# Designing a nanobody against an EthD domain-containing protein

A surface that mixes charged arginines with aromatic rings, many of them on loops, poses a double problem. A binder must cover the nonpolar faces while compensating any charges it shields from water. Here that surface belongs to an EthD domain-containing protein from Nocardioidaceae.

Target: MKVGILGSCVSRDAFGLHEDALGKPAAYFARSALASVMSPTPFTGVDLSAISSPFQRSVVAMDLEKAFVPWLETADVDLLVVDCIEERFALVVAPDGGTATRSSEFVSAGADISHCELVRPNTPDALARWTAAWARFVAAVDAAGIRERVRINRVRWATEFDGPGAEFPAFYNPQRIRRSNEFLESVHARMEQDLEPEQFWRYDDAELLAASQHQWGPAPFHYTPAFYRRFVQHVTGGPAGGPRP

Starting nanobody: QVQLVESGGGLVQPGGSLRLSCAASGFKFKQFEMNWVRQPPGKGLEWVSGISQKGKDTTYADSVEGRFTIIRDNDKKMVYLQMTSLKTEDTAVYYCAKDNGGDPGSGGLIGNGLSEGQGTQVTVSS

Computed backbone of the complex, before any changes:
Amino acid sequence: MKVGILGSCVSRDAFGLHEDALGKPAAYFARSALASVMSPTPFTGVDLSAISSPFQRSVVAMDLEKAFVPWLETADVDLLVVDCIEERFALVVAPDGGTATRSSEFVSAGADISHCELVRPNTPDALARWTAAWARFVAAVDAAGIRERVRINRVRWATEFDGPGAEFPAFYNPQRIRRSNEFLESVHARMEQDLEPEQFWRYDDAELLAASQHQWGPAPFHYTPAFYRRFVQHVTGGPAGGPRP
Amino acid sequence: QVQLVESGGGLVQPGGSLRLSCAASGFKFKQFEMNWVRQPPGKGLEWVSGISQKGKDTTYADSVEGRFTIIRDNDKKMVYLQMTSLKTEDTAVYYCAKDNGGDPGSGGLIGNGLSEGQGTQVTVSS
């Protein structure tokens, strides 16, 4: 099964944890908010050599250069899995319209963005830009003939852990979690206007608990093993999927 | 060399007021959201308040909303926390932190925002 991912560790990690069942993803576009991904204008003036990790450099480069849409035009995938966790990042908008995702990796490059507009996540402006980007996304998957192969990994930020003794980093405060979940609800509802119910991968509340023991540490989107096993069941059920064992 | 130096803490009675200051240097201050985080005695870090790059948007923990006000001065590279109606539960060490978009895998409890000193102690006691 050839799976492309436009998303985050939420959709990526199961492939590493369950390599025998899933293999490796055919493509992985990360650290990118949809409004940046679908922007027609590259963001320039960033010295990527300041990013030491080749993987981190690659994901930032793909965001800045707008690599997703050209890839999509010739993509050979059975599924395109999309999650909205990267919508947690701000957008950087240059005066010429060049747009980037303000990920931690982007920030580490040290670019001067004093002349740019910052669009904060979870705001009306972020939602408006996301909505326009979503319309472009739908048009692009239609043009590529793969709209029916899109799957939405429909998650929310956890508010509770699976056990005692863990706390979210202070950055992931309750107000940020609430606002992020309100934003996810809005974007998922908008997606439902363009996609069929079977294209949404859903989870029980117990599957969306934060793991107190996670390889990447505690966070509202670092889930328990049960979540990743459900993800495997979603992938192996595929577009033609029937009842699951 | 990112530096955040908190000051203005002290001993105050319940119902009193106090203003904390944070002097920032070594980074492009106005490109970052800024936050206050506190550590009560024997507890973990608790987020208190945040302020956007231009000061347009402010956020507060439920426990301090209506009593605390976060302010920034981009020309002076300063962040302030104006505290009023102080309670004994507000006793903590208060830290100033820069917000770099926060990725749990990239740093400590407050992302890559760092306090350069030991913070500033606020003690609310009769």
């Amino acid at each position: 099964m050839k799976v492309g991912i436009l998303g985050s560790c939420v959709s990526r990690d199961a492939f590493g944890l369950h390599e025998d069942a899933l293999g490796k993803p055919a493509a992985y576009f990360a650290r990118s908010a949809l409004a940046s991904v679908m922007s027609p204008t590259p963001f320039t003036g960033v010295d990527l050599s300041a990013i030491s990790s080749p993987f981190q450099r690659s994901v930032v480069a793909m965001d800045l250069e707008k690599a997703f849409v050209p890839w999509l035009e010739t993509a050979d995938v059975d599924l395109l899995v999309v999650d909205c966790i990267e919508e947690r990042f701000a957008l950087v908008v240059a005066p010429d319209g060049g747009t980037a995702t303000r990920s931690s990796e982007f920030v580490s490059a040290g670019a001067d963005i004093s002349h740019c507009e910052l669009v904060r996540p979870n705001t009306p402006d972020a939602l408006a830009r996301w909505t326009a980007a979503w319309a472009r996304f739908v048009a692009a998957v239609d043009a590529a003939g793969i709209r029916e192969r899109v799957r939405i990994n429909r998650v929310r930020w956890a508010t509770e852990f699976d056990g005692p003794g863990a706390e979210f980093p202070a950055f992931y405060n309750p107000q940020r979690i609430r606002r992020s979940n309100e934003f996810l609800e809005s974007v998922h509802a908008r997606m439902e206007q363009d996609l069929e119910p079977e294209q949404f991968w859903r989870y029980d509340d117990a599957e969306l608990l934060a793991a107190s023991q996670h390889q990447w540490g505690p966070a509202p989107f670092h889930y328990t093993p049960a979540f990743y096993r459900r993800f495997v069941q979603h992938v192996t059920g595929g577009p033609a999927g029937g009842p699951r064992p | 060399q990112v530096q955040l130096v908190e000051s203005g803490g002290g001993l105050v009675q319940p119902g009193g007021s106090l203003r904390l200051s944070c002097a920032a240097s070594g980074f492009k201050f106005k490109q970052f959201e800024m936050n206050w985080v506190r550590q009560p005695p024997g507890k973990g870090l608790e987020w208190v308040s945040g302020i956007s790059q231009k000061g347009k948007d402010t956020t507060y923990a439920d426990s301090v909303e209506g009593r605390f006000t976060i302010i920034r001065d981009n020309d002076k590279k300063m962040v302030y926390l104006q505290m009023t109606s102080l309670k004994t539960e507000d006793t903590a060490v208060y830290y100033c932190a820069k917000d770099n978009g926060g990725d749990p895998g990239s740093g400590g409890l407050i992302g890559n925002g760092l306090s350069e000193g030991q913070g500033t102690q606020v003690t609310v006691s009769s």

All structures and binding effects here are computed, and none is measured in a laboratory. Numbering is sequential along each chain. Each mutant is built on, and compared with, the incumbent, the best design so far.

Mutant 1. The nanobody takes proline in place of Gln53, aspartate in place of Lys56 and glutamate in place of Asp57, all in CDR2, its second binding loop. The starting design has no reliable placement, so the old contacts are unknown. Relative to the incumbent, this mutant is predicted to bind worse. It also lacks a dependable pose, leaving the loss unexplained.

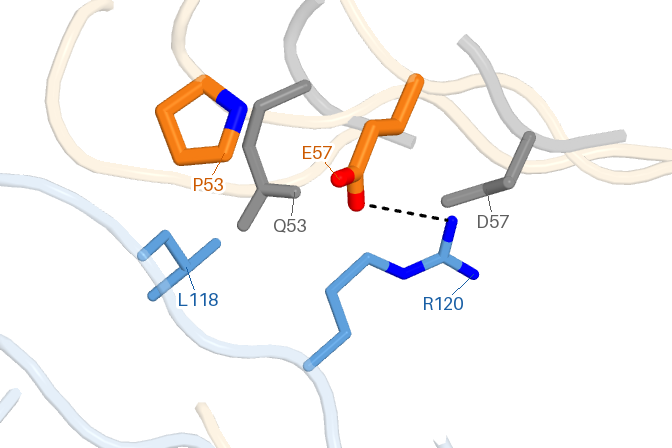
Proline in place of Gln53 and glutamate in place of Asp57, with old side chains gray, new ones orange, and target Leu118 and Arg120 blue. Throughout, dashed lines are the polar contacts of just the one model drawn; the discussion ignores those that don't recur across predictions.

Mutant 2. All three binding loops change, with leucine in place of Gln31, arginine in place of Asp57 and asparagine in place of Pro104. The modelling suggests a setback. With neither design placed reliably, no contact can be blamed.

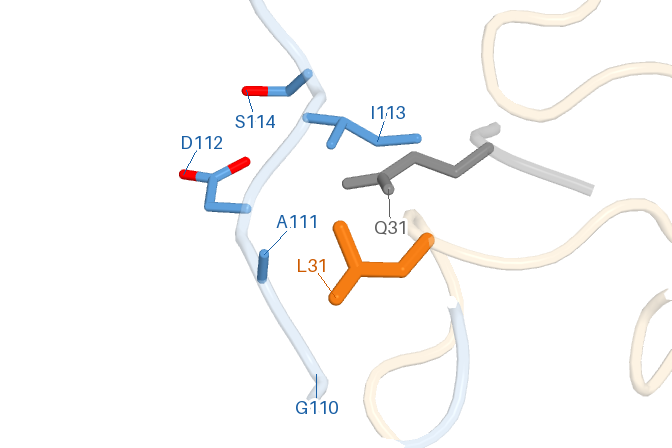
Leucine in place of Gln31, with target Gly110 through Ser114.

Mutant 3. Isoleucine goes in place of Gly101, a CDR3 residue with no established partners. The substitution reduces predicted affinity. The pose stays uncertain, though a branched side chain may restrict a loop that needs glycine's freedom.

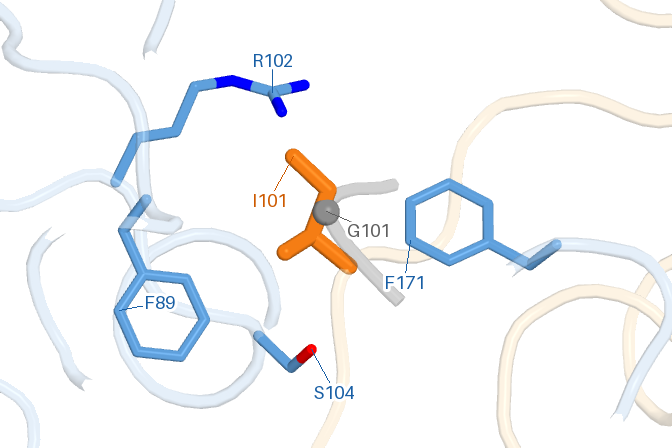
Isoleucine in place of Gly101, with target Phe89, Arg102, Ser104 and Phe171.

Mutant 4. The starting design takes threonine in place of Lys28, aspartate in place of Lys56 and glutamate in place of Asp103. Predicted binding is greatly improved, and all three carry forward. In the pose that emerges, binder Glu103 forms a salt bridge with target Arg88 and a backbone hydrogen bond with Ser104, despite the nearby negative charge of target Glu105. Binder Thr28 and Asp56 make no lasting contact, but shedding two lysines may suit an arginine-rich site. No single substitution can take the credit.

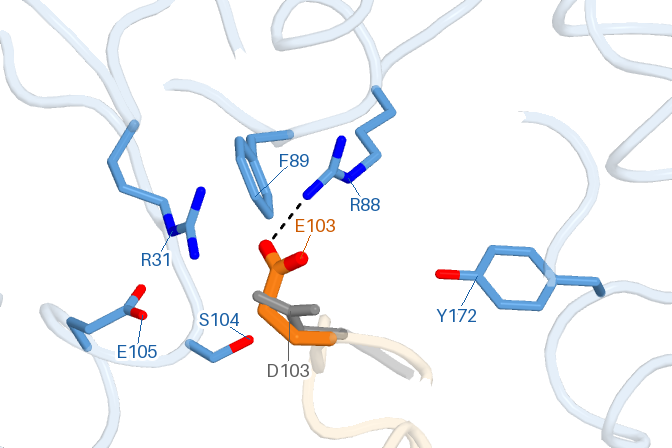
Glutamate in place of Asp103, with target Arg31, Arg88, Ser104 and Glu105.

Mutant 5. Tyrosine goes in place of Ser52, which rests against target Arg120. Relative to the incumbent, it is expected to bind worse. The tyrosine keeps that contact and hydrogen-bonds to target Arg179, while binder Tyr60 gains a backbone hydrogen bond with target Gln175. However, binder Glu33 loses its salt bridge to Arg120, which may outweigh both gains.

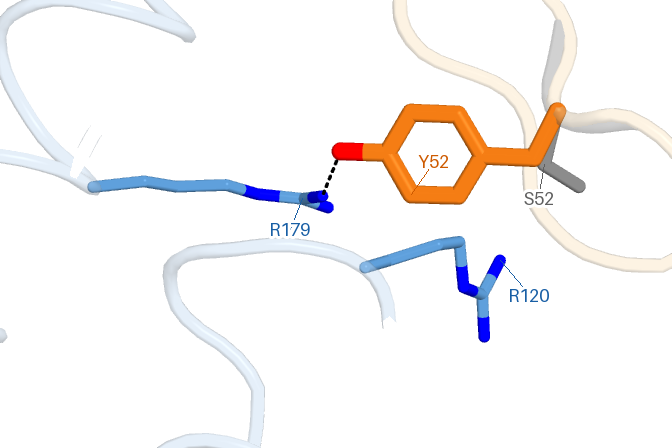
Tyrosine in place of Ser52, with target Arg120 and Arg179.

Mutant 6. Leucine goes in place of Gln53, aspartate in place of Glu103 and glycine in place of Pro104. The old residues meet target Leu118, Arg88 and Phe221, respectively. The prediction is a large setback. Leucine still meets Leu118, and aspartate still pairs with Arg88, though its backbone hydrogen bond moves from target Ser104 to Tyr172. Glycine gives up Phe221 and only grazes target Phe171 and Tyr172. A looser loop may contribute, but the effects cannot be separated.

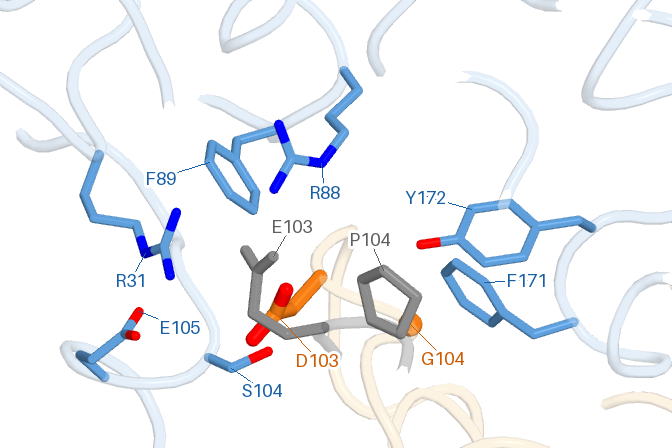
Aspartate in place of Glu103 and glycine in place of Pro104, with target Arg88, Ser104, Phe171 and Tyr172.

Mutant 7. Lysine goes in place of Asp56, which has no steady partner, with aspartate in place of Glu103 and phenylalanine in place of Pro104, the partners of target Arg88 and Phe221. The substitutions sharply reduce predicted affinity, and no reliable pose remains. The restored positive charge and the bulky ring are both plausible causes.

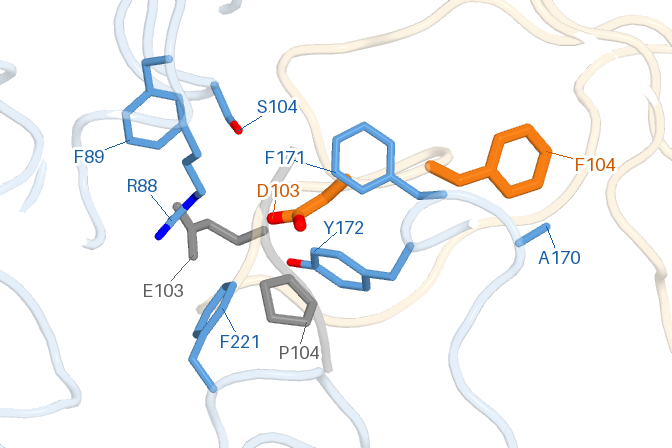
Aspartate in place of Glu103 and phenylalanine in place of Pro104, overlaid on the incumbent's pose with target Arg88, Tyr172 and Phe221.

Mutant 8. Serine goes in place of Glu33, glutamine in place of Thr59 and isoleucine in place of Gly101. The glutamate pairs with target Arg120, the threonine lies against Gln175, and the glycine brushes Phe89, Ser103, Ser104 and Phe171. Computed binding is greatly weakened. The placement becomes uncertain, perhaps because a salt bridge is removed while CDR3 is crowded.

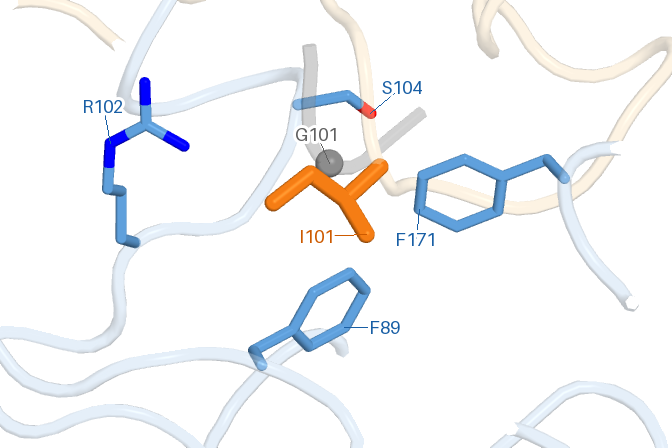
Isoleucine in place of Gly101, with target Phe89, Arg102, Ser104 and Phe171.

Mutant 9. CDR3 takes glutamine in place of Asn100, tyrosine in place of Gly102 and arginine in place of Leu114. The first two old residues lightly touch target Ser104 and its surroundings, while the leucine lies on target Ala170 and Phe171. Relative to the incumbent, this mutant is predicted to bind far worse. No clear pose survives. Added bulk, or a charge on a nonpolar patch, could be responsible.

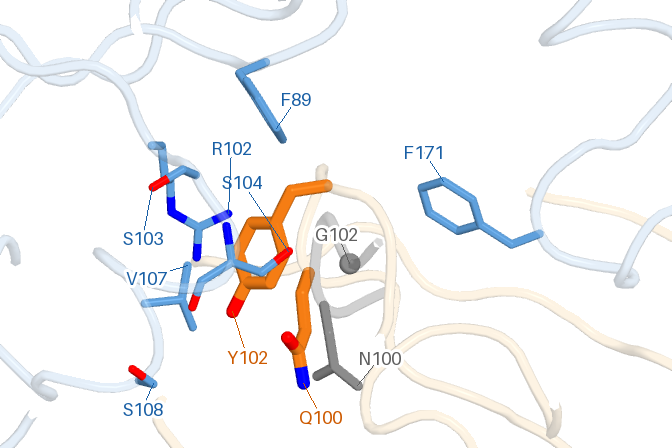
Tyrosine in place of Gly102 and glutamine in place of Asn100, overlaid on the incumbent's pose with target Ser104, Val107 and Phe171.

Mutant 10. Threonine goes in place of Gly101, which skims target Phe89, Ser103, Ser104 and Phe171. The modelling points to a setback. Threonine gains a backbone hydrogen bond with Ser104, and binder Tyr60 gains one with target Gln175. Yet binder Glu103 loses its own bond to Ser104, and binder Phe32 leaves target Arg102. As with isoleucine, a branched side chain seems to disturb the loop.

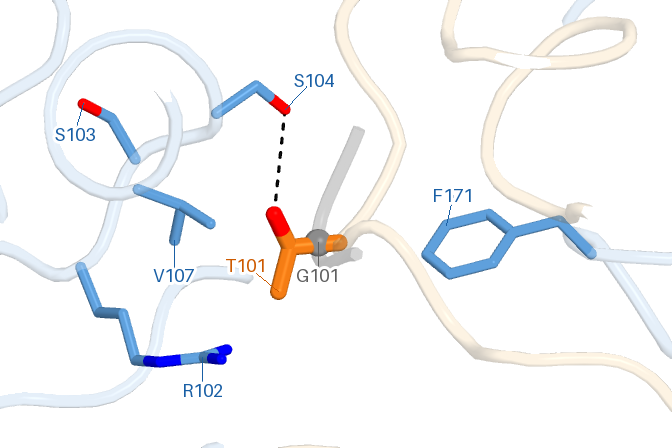
Threonine in place of Gly101, with target Arg102, Ser103, Ser104 and Phe171.

Mutant 11. Aspartate goes in place of Glu103, glutamine in place of Pro104 and serine in place of Gly111. The old residues pair with target Arg88, rest on Phe221 and graze Pro169, respectively. The substitutions enhance predicted affinity, and all carry forward. Binder Asp103 bridges to both target Arg31 and Arg88, keeps the Ser104 bond, and adds packing and a hydrogen bond with Tyr172. It also escapes the like charge of target Glu105. The glutamine only brushes Ser104, and the serine has no steady partner. Aspartate's contacts may explain the gain, but it also appears in mutants 6 and 7, so its value probably depends on the accompanying residues.

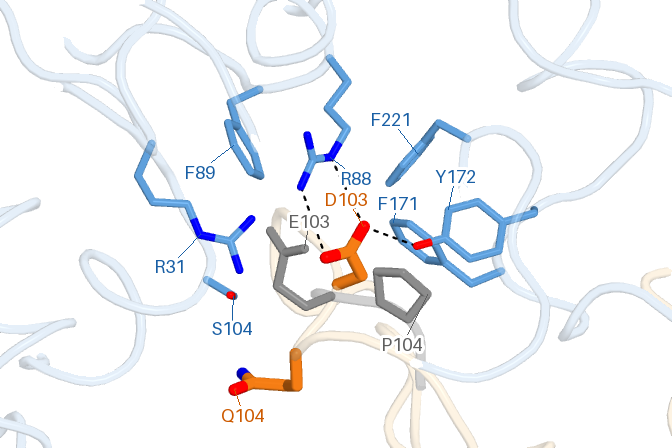
Aspartate in place of Glu103 and glutamine in place of Pro104, with target Arg31, Arg88, Ser104 and Tyr172.

Mutant 12. Tyrosine goes in place of Leu114, which lies on target Ala170 and Phe171. Predicted binding is improved, making this the incumbent. The partners are unchanged, so the gain may come from an aromatic ring fitting better against Phe171.

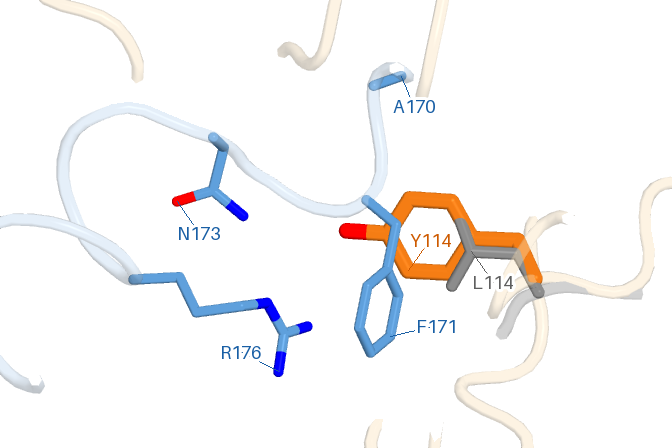
Tyrosine in place of Leu114, with target Ala170, Phe171, Asn173 and Arg176.

Mutant 13. Asparagine goes in place of Asp57, leucine in place of Gly113 and tryptophan in place of Tyr114. The aspartate bridges target Arg120 and Arg179, the glycine grazes Phe171, and the tyrosine covers Ala170 and Phe171. Relative to the incumbent, this mutant is expected to bind far worse. It cannot be placed reliably. Neutralizing the aspartate is a plausible cause, though the larger side chains may also matter.

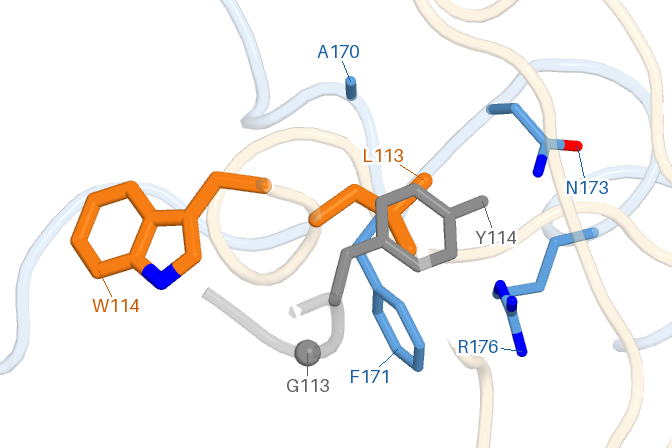
Tryptophan in place of Tyr114 and leucine in place of Gly113, overlaid on the incumbent's pose with target Ala170 and Phe171.

Mutant 14. Tryptophan goes in place of both Asp99 and Gly102, and phenylalanine in place of Tyr114. The aspartate pairs with target Arg176, the glycine makes a backbone hydrogen bond with Ser104, and the tyrosine covers Ala170 and Phe171. Computed binding is greatly weakened, and the pose becomes uncertain. A lost salt bridge and two bulky residues seem likelier causes than a missing hydroxyl, but none is tested alone.

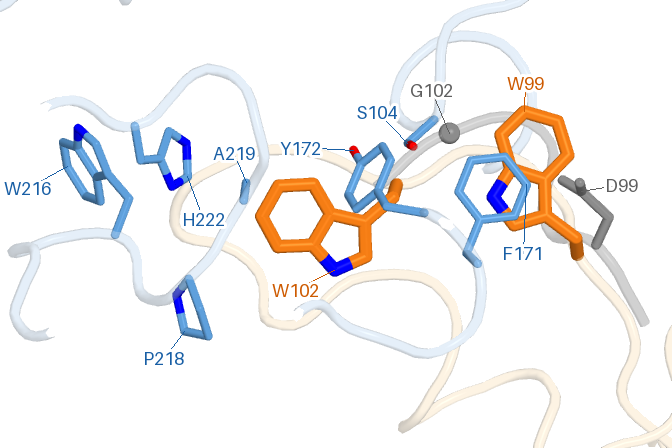
Tryptophan in place of Gly102 and Asp99, with target Ser104, Phe171, Tyr172 and Trp216.

The best design overall is mutant 12, which has a confidently modelled interface and is predicted to bind far better than the start. It carries Thr28, Asp56, Gln104, Ser111 and Tyr114, with position 103 back at its original aspartate.

Final nanobody: QVQLVESGGGLVQPGGSLRLSCAASGFTFKQFEMNWVRQPPGKGLEWVSGISQKGDDTTYADSVEGRFTIIRDNDKKMVYLQMTSLKTEDTAVYYCAKDNGGDQGSGGLISNGYSEGQGTQVTVSS

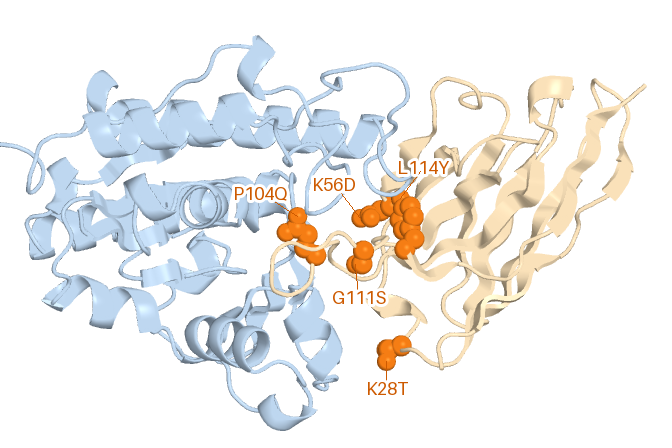
The final complex, with the target pale blue, the nanobody pale orange and side chains that differ from the start as orange spheres.

The predictions favor a binder that meets this target's arginines with acidic side chains: Glu33 at Arg120, Asp57 at Arg120 and Arg179, Asp99 at Arg176, and Asp103 at Arg88. They also favor aromatic or nonpolar cover alongside, with binder Tyr114 on target Ala170 and Phe171. Binder Trp47, on target Ala170, Asn173 and Gln175, and binder Ile110, on target Tyr172 and His222, extend that cover, though neither is varied. Glycine is preferred at binder position 101 and, less certainly, at 102. The predictions argue against adding positive charge, crowding those glycines, or trading an existing salt bridge for new hydrogen bonds.